Minibinder designs against probable endopeptidase p60

The target is a bacterial protein, probable endopeptidase p60, or possibly one domain of it.

Target sequence: MAKNLSGIPYVWGGTSTSGFDCSGFTQHIFRKAGISLPRTAAQQQAATTHIKNPKPGDLVFFGSPAHHVGIYAGNGYMYDAPRSGRTTGLHKIWSSKVTYHRAH

Starting binder sequence: MESVKEEFKAYVEEEYKKAGDKSIEAMILIALSFFSRYREENEDDSEELLDFIIEYAIEFFRRNNQ

Predicted starting complex, target first:
């Protein structure tokens, strides 16, 4: 019987399947890919390279210092854990004031 | 679960061959695009599947780029 087939909820401070916050989500995904990212969005922004011409798979940061982060999917979309009461998934980038960074 | 894992293995092989950008970032995106579509079609979301597809895609990349 299938288990845990529902979306993973947003939980402030979360880093696991019991819940993710935005930077916990990116940290989890990149860790599985062998890339270690620091815990917070602001730390991830500071630790990665700013890119003027982003490609899908780059990080997208909101704010400076960043208060939100996702994984750029192209065409104005990203994969992220958007906020409390929402789940991980493909979501629209809601601001034109974002920066893009490359994690490796 | 096992059949969707096999479906993903075939998917990543095809997408890797077509990809102009053969990088770790591209592989992560291949995995996430599959997961997003699977979730929409099946109305569920599994960490086990997500972890598998990410790990498999990266292992596939490393095997093919030694």
């Amino acid at each position: 019987m299938a288990k845990n087939l529902s979306g993973i909820p947003y939980v402030w401070g979360g880093t696991s399947t019991s819940g993710f916050d935005c930077s916990g989500f990116t940290q989890h995904i990149f860790r599985k890919a062998g890339i270690s990212l620091p815990r917070t969005a602001a730390q991830q922004q500071a630790a990665t390279t700013h890119i003027k011409n982003p490609k899908p798979g780059d990080l997208v940061f909101f704010g400076s210092p960043a208060h939100h982060v996702g994984i750029y999917a192209g065409n104005g979309y990203m994969y992220d854990a958007p906020r409390s009461g929402r789940t991980t998934g493909l979501h629209k980038i809601w601001s034109s004031k974002v920066t893009y960074h490359r994690a490796h | 679960m096992e059949s969707v894992k096999e479906e993903f293995k075939a998917y990543v092989e095809e997408e890797y061959k077509k990809a102009g950008d053969k990088s770790i970032e591209a592989m992560i995106l291949i995995a996430l695009s599959f997961f997003s579509r699977y979730r929409e079609e099946n109305e569920d979301d599994s960490e086990e599947l997500l972890d598998f597809i990410i790990e498999y895609a990266i292992e596939f990349f490393r095997r093919n780029n030694q």

All structures and binding changes here are computed predictions, not experimental observations.

Design 1 edits the starting binder, which is the parent until a design improves on it. Is predicted binding lower or higher after L32N, S33F and E47D? In binder helix 2, Leu32 rests against target Tyr79 and Ser33 makes a backbone hydrogen bond with it; in helix 3, Glu47 meets target Thr17.

Result: Lower, with no reliable pose. Polar asparagine may be a poor partner for the tyrosine ring, though any of the edits could be responsible.

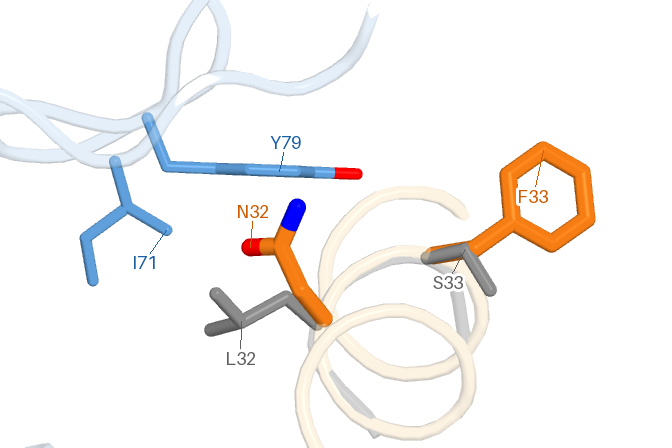
L32N and S33F overlaid on the parent's pose near target Ile71 and Tyr79, with old side chains gray, new ones orange and target residues blue. These views use one predicted model apiece and draw its polar contacts as dashes; some don't hold up in repeat predictions, and the text doesn't count them.

Design 2. Do you think I24L, L32E and E47Y push predicted affinity up or down? Ile24 in helix 2 grazes target Ala33 and Ile35, while Leu32 and Glu47 contact target Tyr79 and Thr17 respectively.

Result: Down, and the placement is uncertain. Burying a charge at position 32 is one plausible cost.

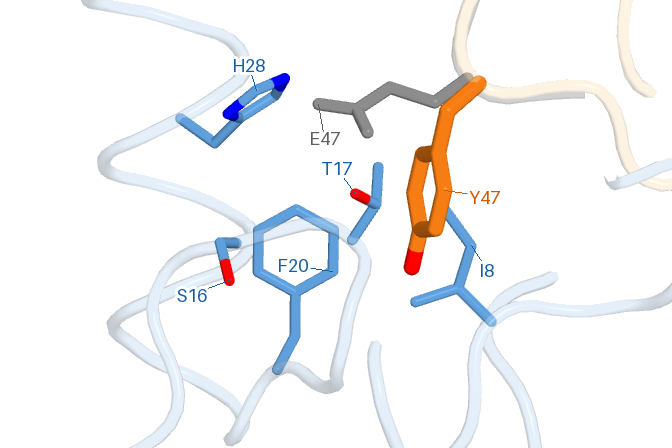
E47Y overlaid on the parent's pose near target Thr17, Phe20 and His28.

Design 3. What does E55D do to predicted affinity? Glu55 in helix 3 lies against target Lys32 and forms a salt bridge with it.

Result: It leaves it about the same, and the parent stays. Aspartate keeps the negative charge, but the pose is too doubtful to show whether the bridge survives.

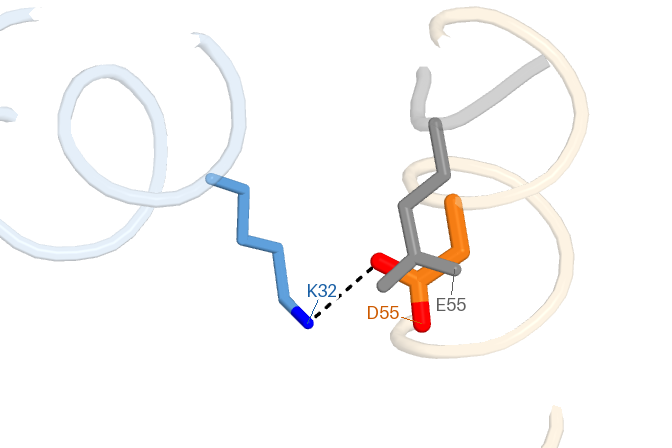
E55D beside target Lys32.

Design 4. Should I prioritize E47M with I54E? Glu47 touches target Thr17, and Ile54 in helix 3 sits against target Ile29 and Lys32.

Result: No; predicted binding falls, and no dependable pose emerges. Glutamate at 54 probably suits the greasy target Ile29 poorly, even with a lysine nearby.

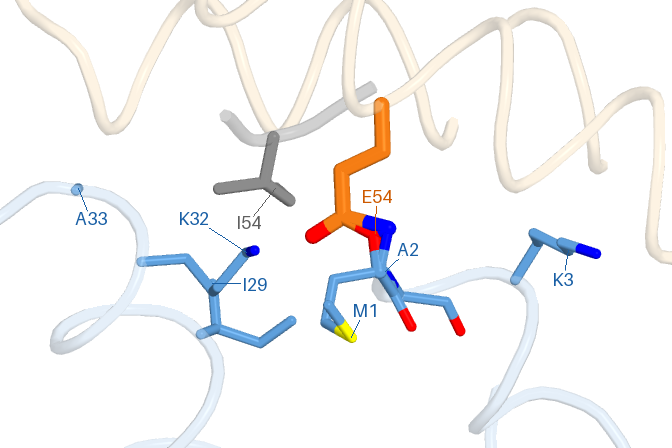
I54E near target Ile29, Lys32 and Ala33.

Design 5. What would you expect I54A alone to do to binding, given Ile54's contact with target Ile29 and Lys32?

Result: It is predicted to weaken it, leaving the pose unresolved. Alanine is probably too short to cover this nonpolar patch.

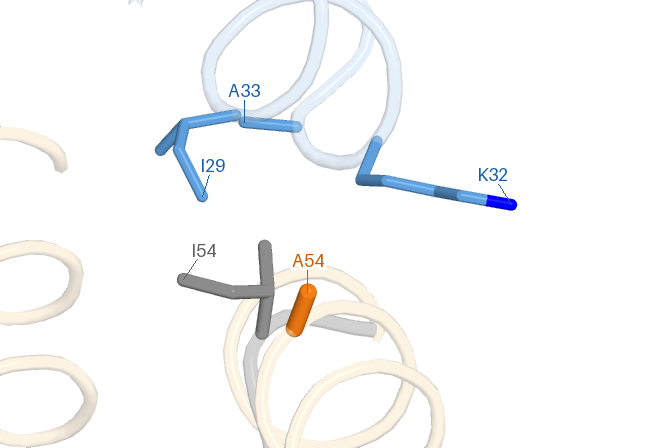
I54A overlaid on the parent's pose near target Ile29, Lys32 and Ala33.

Design 6. Is predicted binding lower or higher after L29A? Leu29 in helix 2 presses against target Pro56, Ala73 and Tyr79.

Result: Much higher, and this becomes the parent. Ala29 touches only target Pro56, and the binder shifts. Its Glu25 loses a hydrogen bond to target His104, meets target Arg102 and comes near the like-charged target Asp58. Leucine's bulk may have kept the helix from seating well.

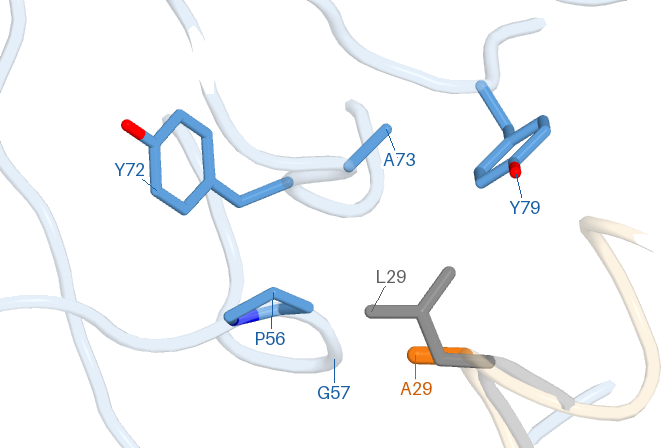
L29A near target Pro56, Ala73 and Tyr79.

Design 7. Would you say I24V, E55F and R62V move predicted affinity up or down? Ile24 brushes target Ala33 and Ile35, Glu55 pairs with target Lys32, and Arg62 in helix 3 skims target Ala33 and Gly34.

Result: Far down, with no trustworthy pose. Phenylalanine cannot form the salt bridge, which may explain part of the loss.

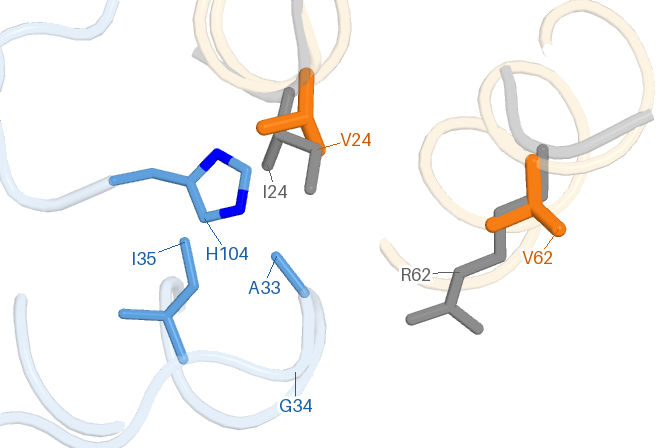
I24V and R62V overlaid on the parent's pose near target Ala33, Gly34 and Ile35.

Design 8. What do E25Q, E47D and I54Y do to predicted affinity? Glu25 in helix 2 contacts target Gly57 and Arg102 close to Asp58, Glu47 now just reaches target Trp12, and Ile54 covers target Ile29 and Lys32.

Result: They reduce it greatly, and the placement is unclear. Tyrosine may be too large at 54, outweighing any relief of charge repulsion at 25.

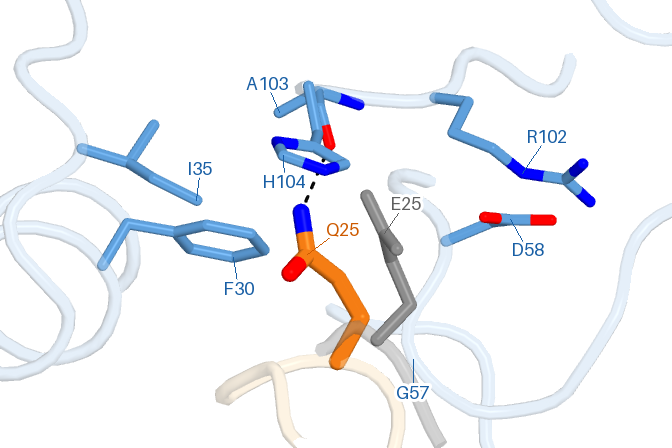
E25Q near target Gly57, Asp58 and Arg102.

Design 9. Is the combination R39Q, L50N and R62G worth prioritizing? Arg39 in helix 2 hydrogen-bonds to target Thr88, Leu50 in helix 3 lies against target Trp12 and Ile29, and Arg62 grazes target Ala33 and Gly34.

Result: No; predicted binding falls sharply, without a credible pose. Lost hydrogen bonds, lost nonpolar contact and a helix loosened by glycine could all contribute.

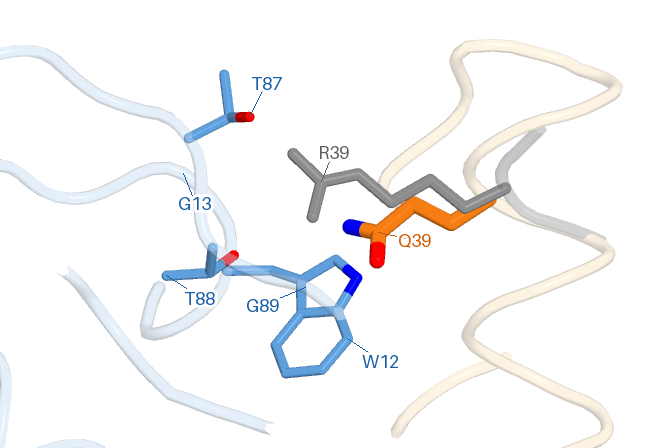
R39Q overlaid on the parent's pose near target Thr87, Thr88 and Gly89.

Design 10. What, if anything, should S36D do to the strength of binding? Ser36 in helix 2 makes only slight contact with target Tyr79 and Leu90.

Result: Essentially nothing is predicted, so the edit is not kept. Asp36 hydrogen-bonds to target Trp12 and touches both it and Tyr79, while binder Leu32 also reaches that tryptophan. The cost of shedding water from a charge may cancel these gains.

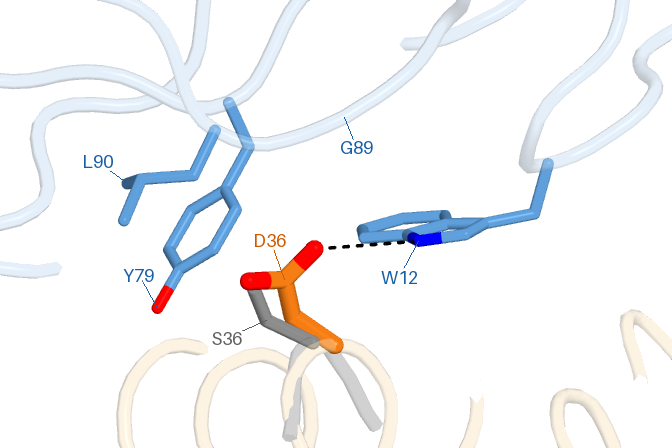
S36D near target Trp12, Tyr79 and Leu90.

Design 11. Is predicted binding lower or higher after E25H and F35W? Glu25 touches target Gly57 and Arg102 near Asp58, and Phe35 in helix 2 rests on target Trp12.

Result: Higher, making this the parent. His25 keeps both contacts, adds target Lys55 and hydrogen-bonds to the backbone of target Ala103. Trp35 lies against target Phe25 and Thr88, and binder Ser36 settles against target Tyr79. Relief of repulsion and a larger ring may both help, but their shares cannot be separated.

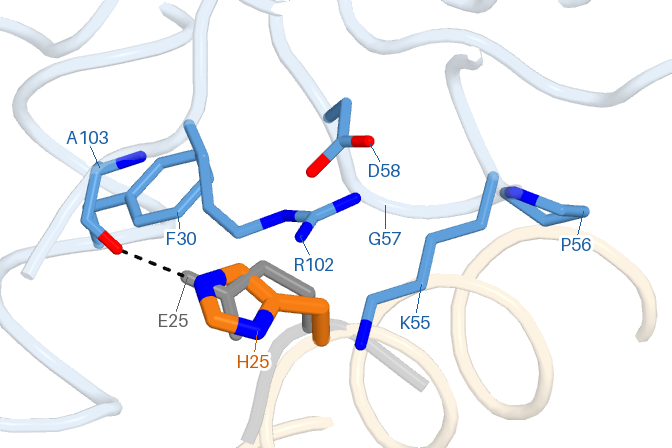
E25H near target Lys55, Gly57, Asp58, Arg102 and Ala103.

Design 12. Does D45S seem likely to push affinity up or down? Asp45, in the loop between helices 2 and 3, only brushes target Trp12.

Result: Neither, by prediction, and the parent stays. Ser45 grazes target Ile8, and binder Trp35 loses target Phe25. The loop residue seems to contribute little in this pose.

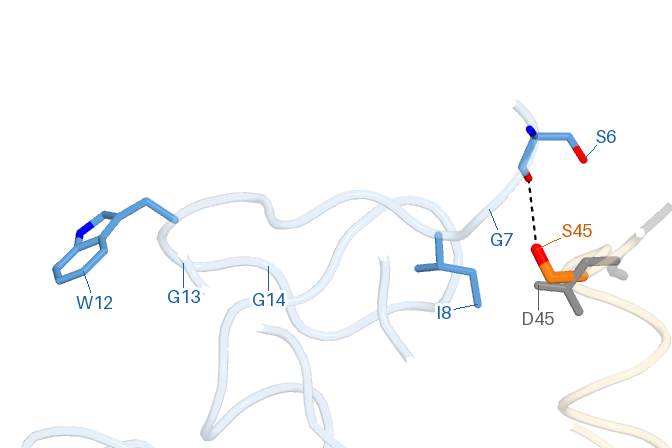
D45S near target Ile8 and Trp12.

Design 13. How do A29D and L32V affect predicted affinity? Ala29 touches target Pro56, and Leu32 fits against target Ile71 and Tyr79.

Result: They reduce it greatly, and no firm pose remains. Aspartate probably brings charge into a tight nonpolar spot, while valine shortens the reach at 32.

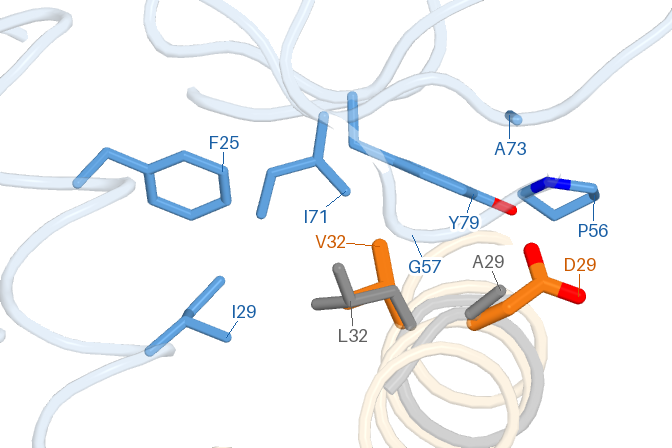
L32V and A29D near target Pro56, Ile71 and Tyr79.

Design 14. Should I prioritize A29R with R62V? Ala29 meets target Pro56, and Arg62 skims target Ala33 and Gly34.

Result: No; predicted binding drops steeply. Arg29 still touches target Pro56, while Val62 has no lasting target contact. Bulk and charge at 29 are plausible causes, although R62V also appears in design 7 and could matter.

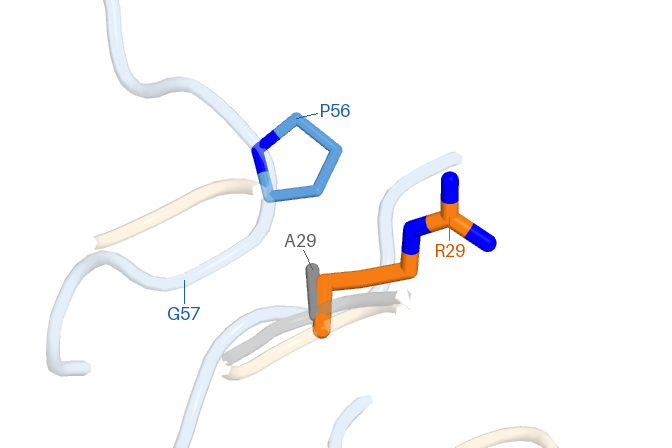
A29R beside target Pro56 and Gly57.

Design 15. What would you expect from A29S and L32I, with Ala29 against target Pro56 and Leu32 against target Ile71 and Tyr79?

Result: Weaker predicted binding. Both contacts with the target persist and Ile32 adds target Ile29, but binder Ser33 loses its backbone hydrogen bond with target Tyr79. Added polarity or different branching may disturb the close fit.

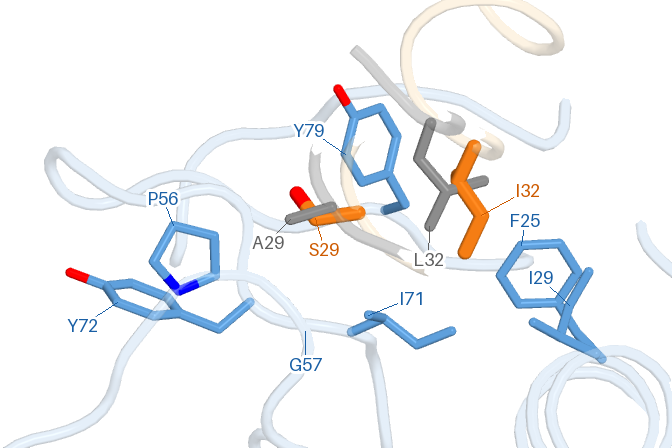
L32I and A29S near target Ile29, Pro56, Ile71 and Tyr79.

Design 16. Is predicted binding lower or higher after A19R, S36D and I54V? Loop residue Ala19 has no stable target contact, Ser36 touches target Tyr79, and Ile54 sits on target Ile29 and Lys32.

Result: Higher, and all three edits pass into the new parent. Arg19 remains free of steady contact, and Val54 keeps the isoleucine's partners. Asp36 retains target Tyr79 and adds target Leu90, hydrogen-bonding to its backbone. Binder Ile28 trades target Ala33 for Ile29, and Trp35 trades target Phe25 for Thr17 and Gly89. The new bond may help, but S36D alone was neutral in an earlier parent, so no single edit can take the credit.

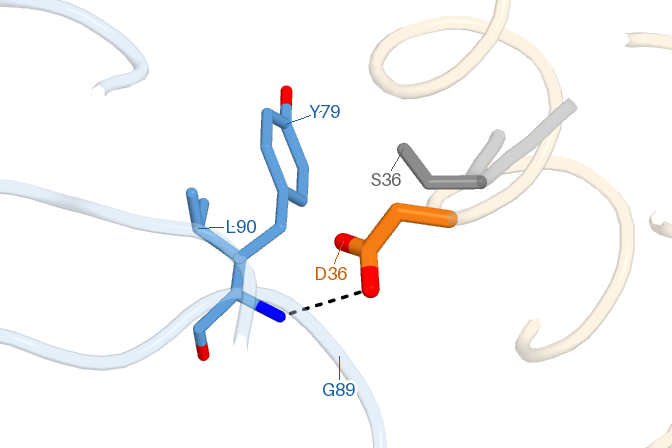
S36D near target Tyr79, Gly89 and Leu90.

Design 17. In your view, do R39Q, D45S and I58V move predicted affinity up or down? Arg39 hydrogen-bonds to the backbone of target Thr88, Asp45 now hydrogen-bonds with target Ser16 and Thr17, and Ile58 in helix 3 covers target Lys32 and Ala33.

Result: Down. Gln39 and Ser45 lose steady target contact, and Val58 keeps only target Ala33. The binder shifts, breaking its Ser33 bond with target Tyr79. The missing hydrogen bonds probably matter, including those at 45 that the parent of design 12 lacked.

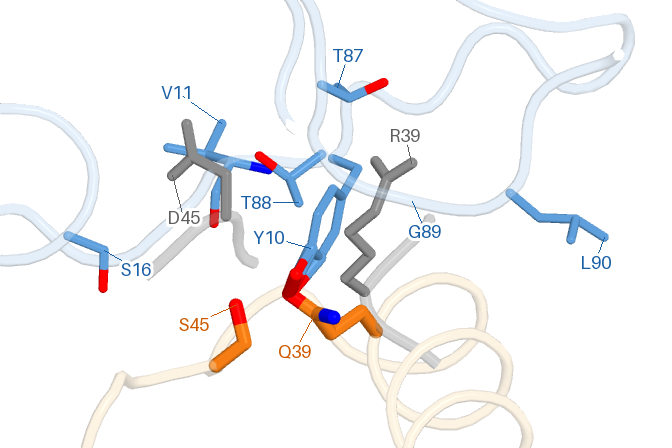
R39Q and D45S near target Ser16, Thr88 and Gly89.

Design 18. What do I24Q, D36E and I58R do to predicted affinity? Ile24 now rests on target Ala33, Asp36 contacts target Tyr79 and bonds to the target Leu90 backbone, and Ile58 meets target Lys32 and Ala33.

Result: They reduce it greatly. Gln24 moves to target Ile35, Arg58 touches target Ala33 and Gly34, and Glu36 keeps its neighbors but loses the hydrogen bond. The pose shifts, and binder His25 loses its bond to target Ala103. Glutamate may be too long, and the other replacements too polar for the surface around target Ala33.

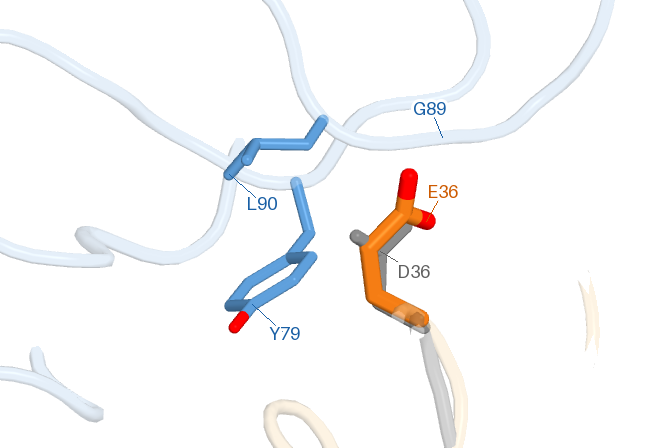
D36E near target Tyr79, Gly89 and Leu90, with the parent overlaid on the new pose.

Design 19. Should N42Y, D45Q and E48T be a priority? Asn42 in helix 2 has no steady target contact, Asp45 bonds with target Ser16 and Thr17, and Glu48 in helix 3 brushes target Trp12, Gly13 and Thr15.

Result: No; predicted binding falls. None of the new residues holds a target contact, and binder Glu47 loses a backbone hydrogen bond with target Thr15. The edits probably loosen the binder's loop from the target.

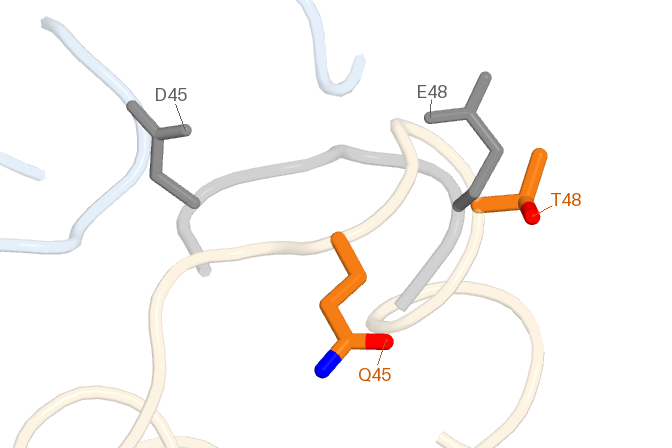
D45Q and E48T, with the parent overlaid on the new pose and no target residue close enough to draw.

Design 16 is the best overall, carrying A19R, E25H, L29A, F35W, S36D and I54V. Its predicted binding is far better than that of the starting binder, and its interface is modelled with confidence.

Final binder sequence: MESVKEEFKAYVEEEYKKRGDKSIHAMIAIALSFWDRYREENEDDSEELLDFIVEYAIEFFRRNNQ

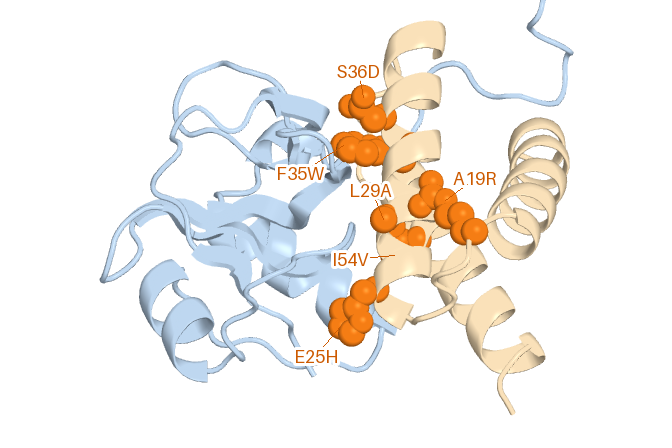
The final complex, with the target pale blue, the binder pale orange and side chains that differ from the start as orange spheres.

The predictions favor a closely seated helix 2, with a small nonpolar residue at binder position 29 facing target Pro56, and leucine at 32 against target Ile71 and Tyr79. In helix 3 they favor a medium-sized nonpolar residue, valine or isoleucine, at 54 against target Ile29 and Lys32. These preferences at 29 and 54 have some support from single edits; most others rest on combinations.

Around that core, the favored binder has Ile24, Ile28, Leu50 and Ile58 covering target Ile29, Phe30 and Ala33, and Trp35 against target Thr17, Thr88 and Gly89. Its Asp51 and Glu55 pair with target Lys32, while His25, Ser33, Asp36, Arg39 and Asp45 hydrogen-bond with target Ala103, Tyr79, Leu90, Thr88 and Ser16 respectively. The predictions argue for avoiding bulk or charge at 29, polar residues at 32, very small, charged or aromatic residues at 54, and edits that give up those hydrogen bonds.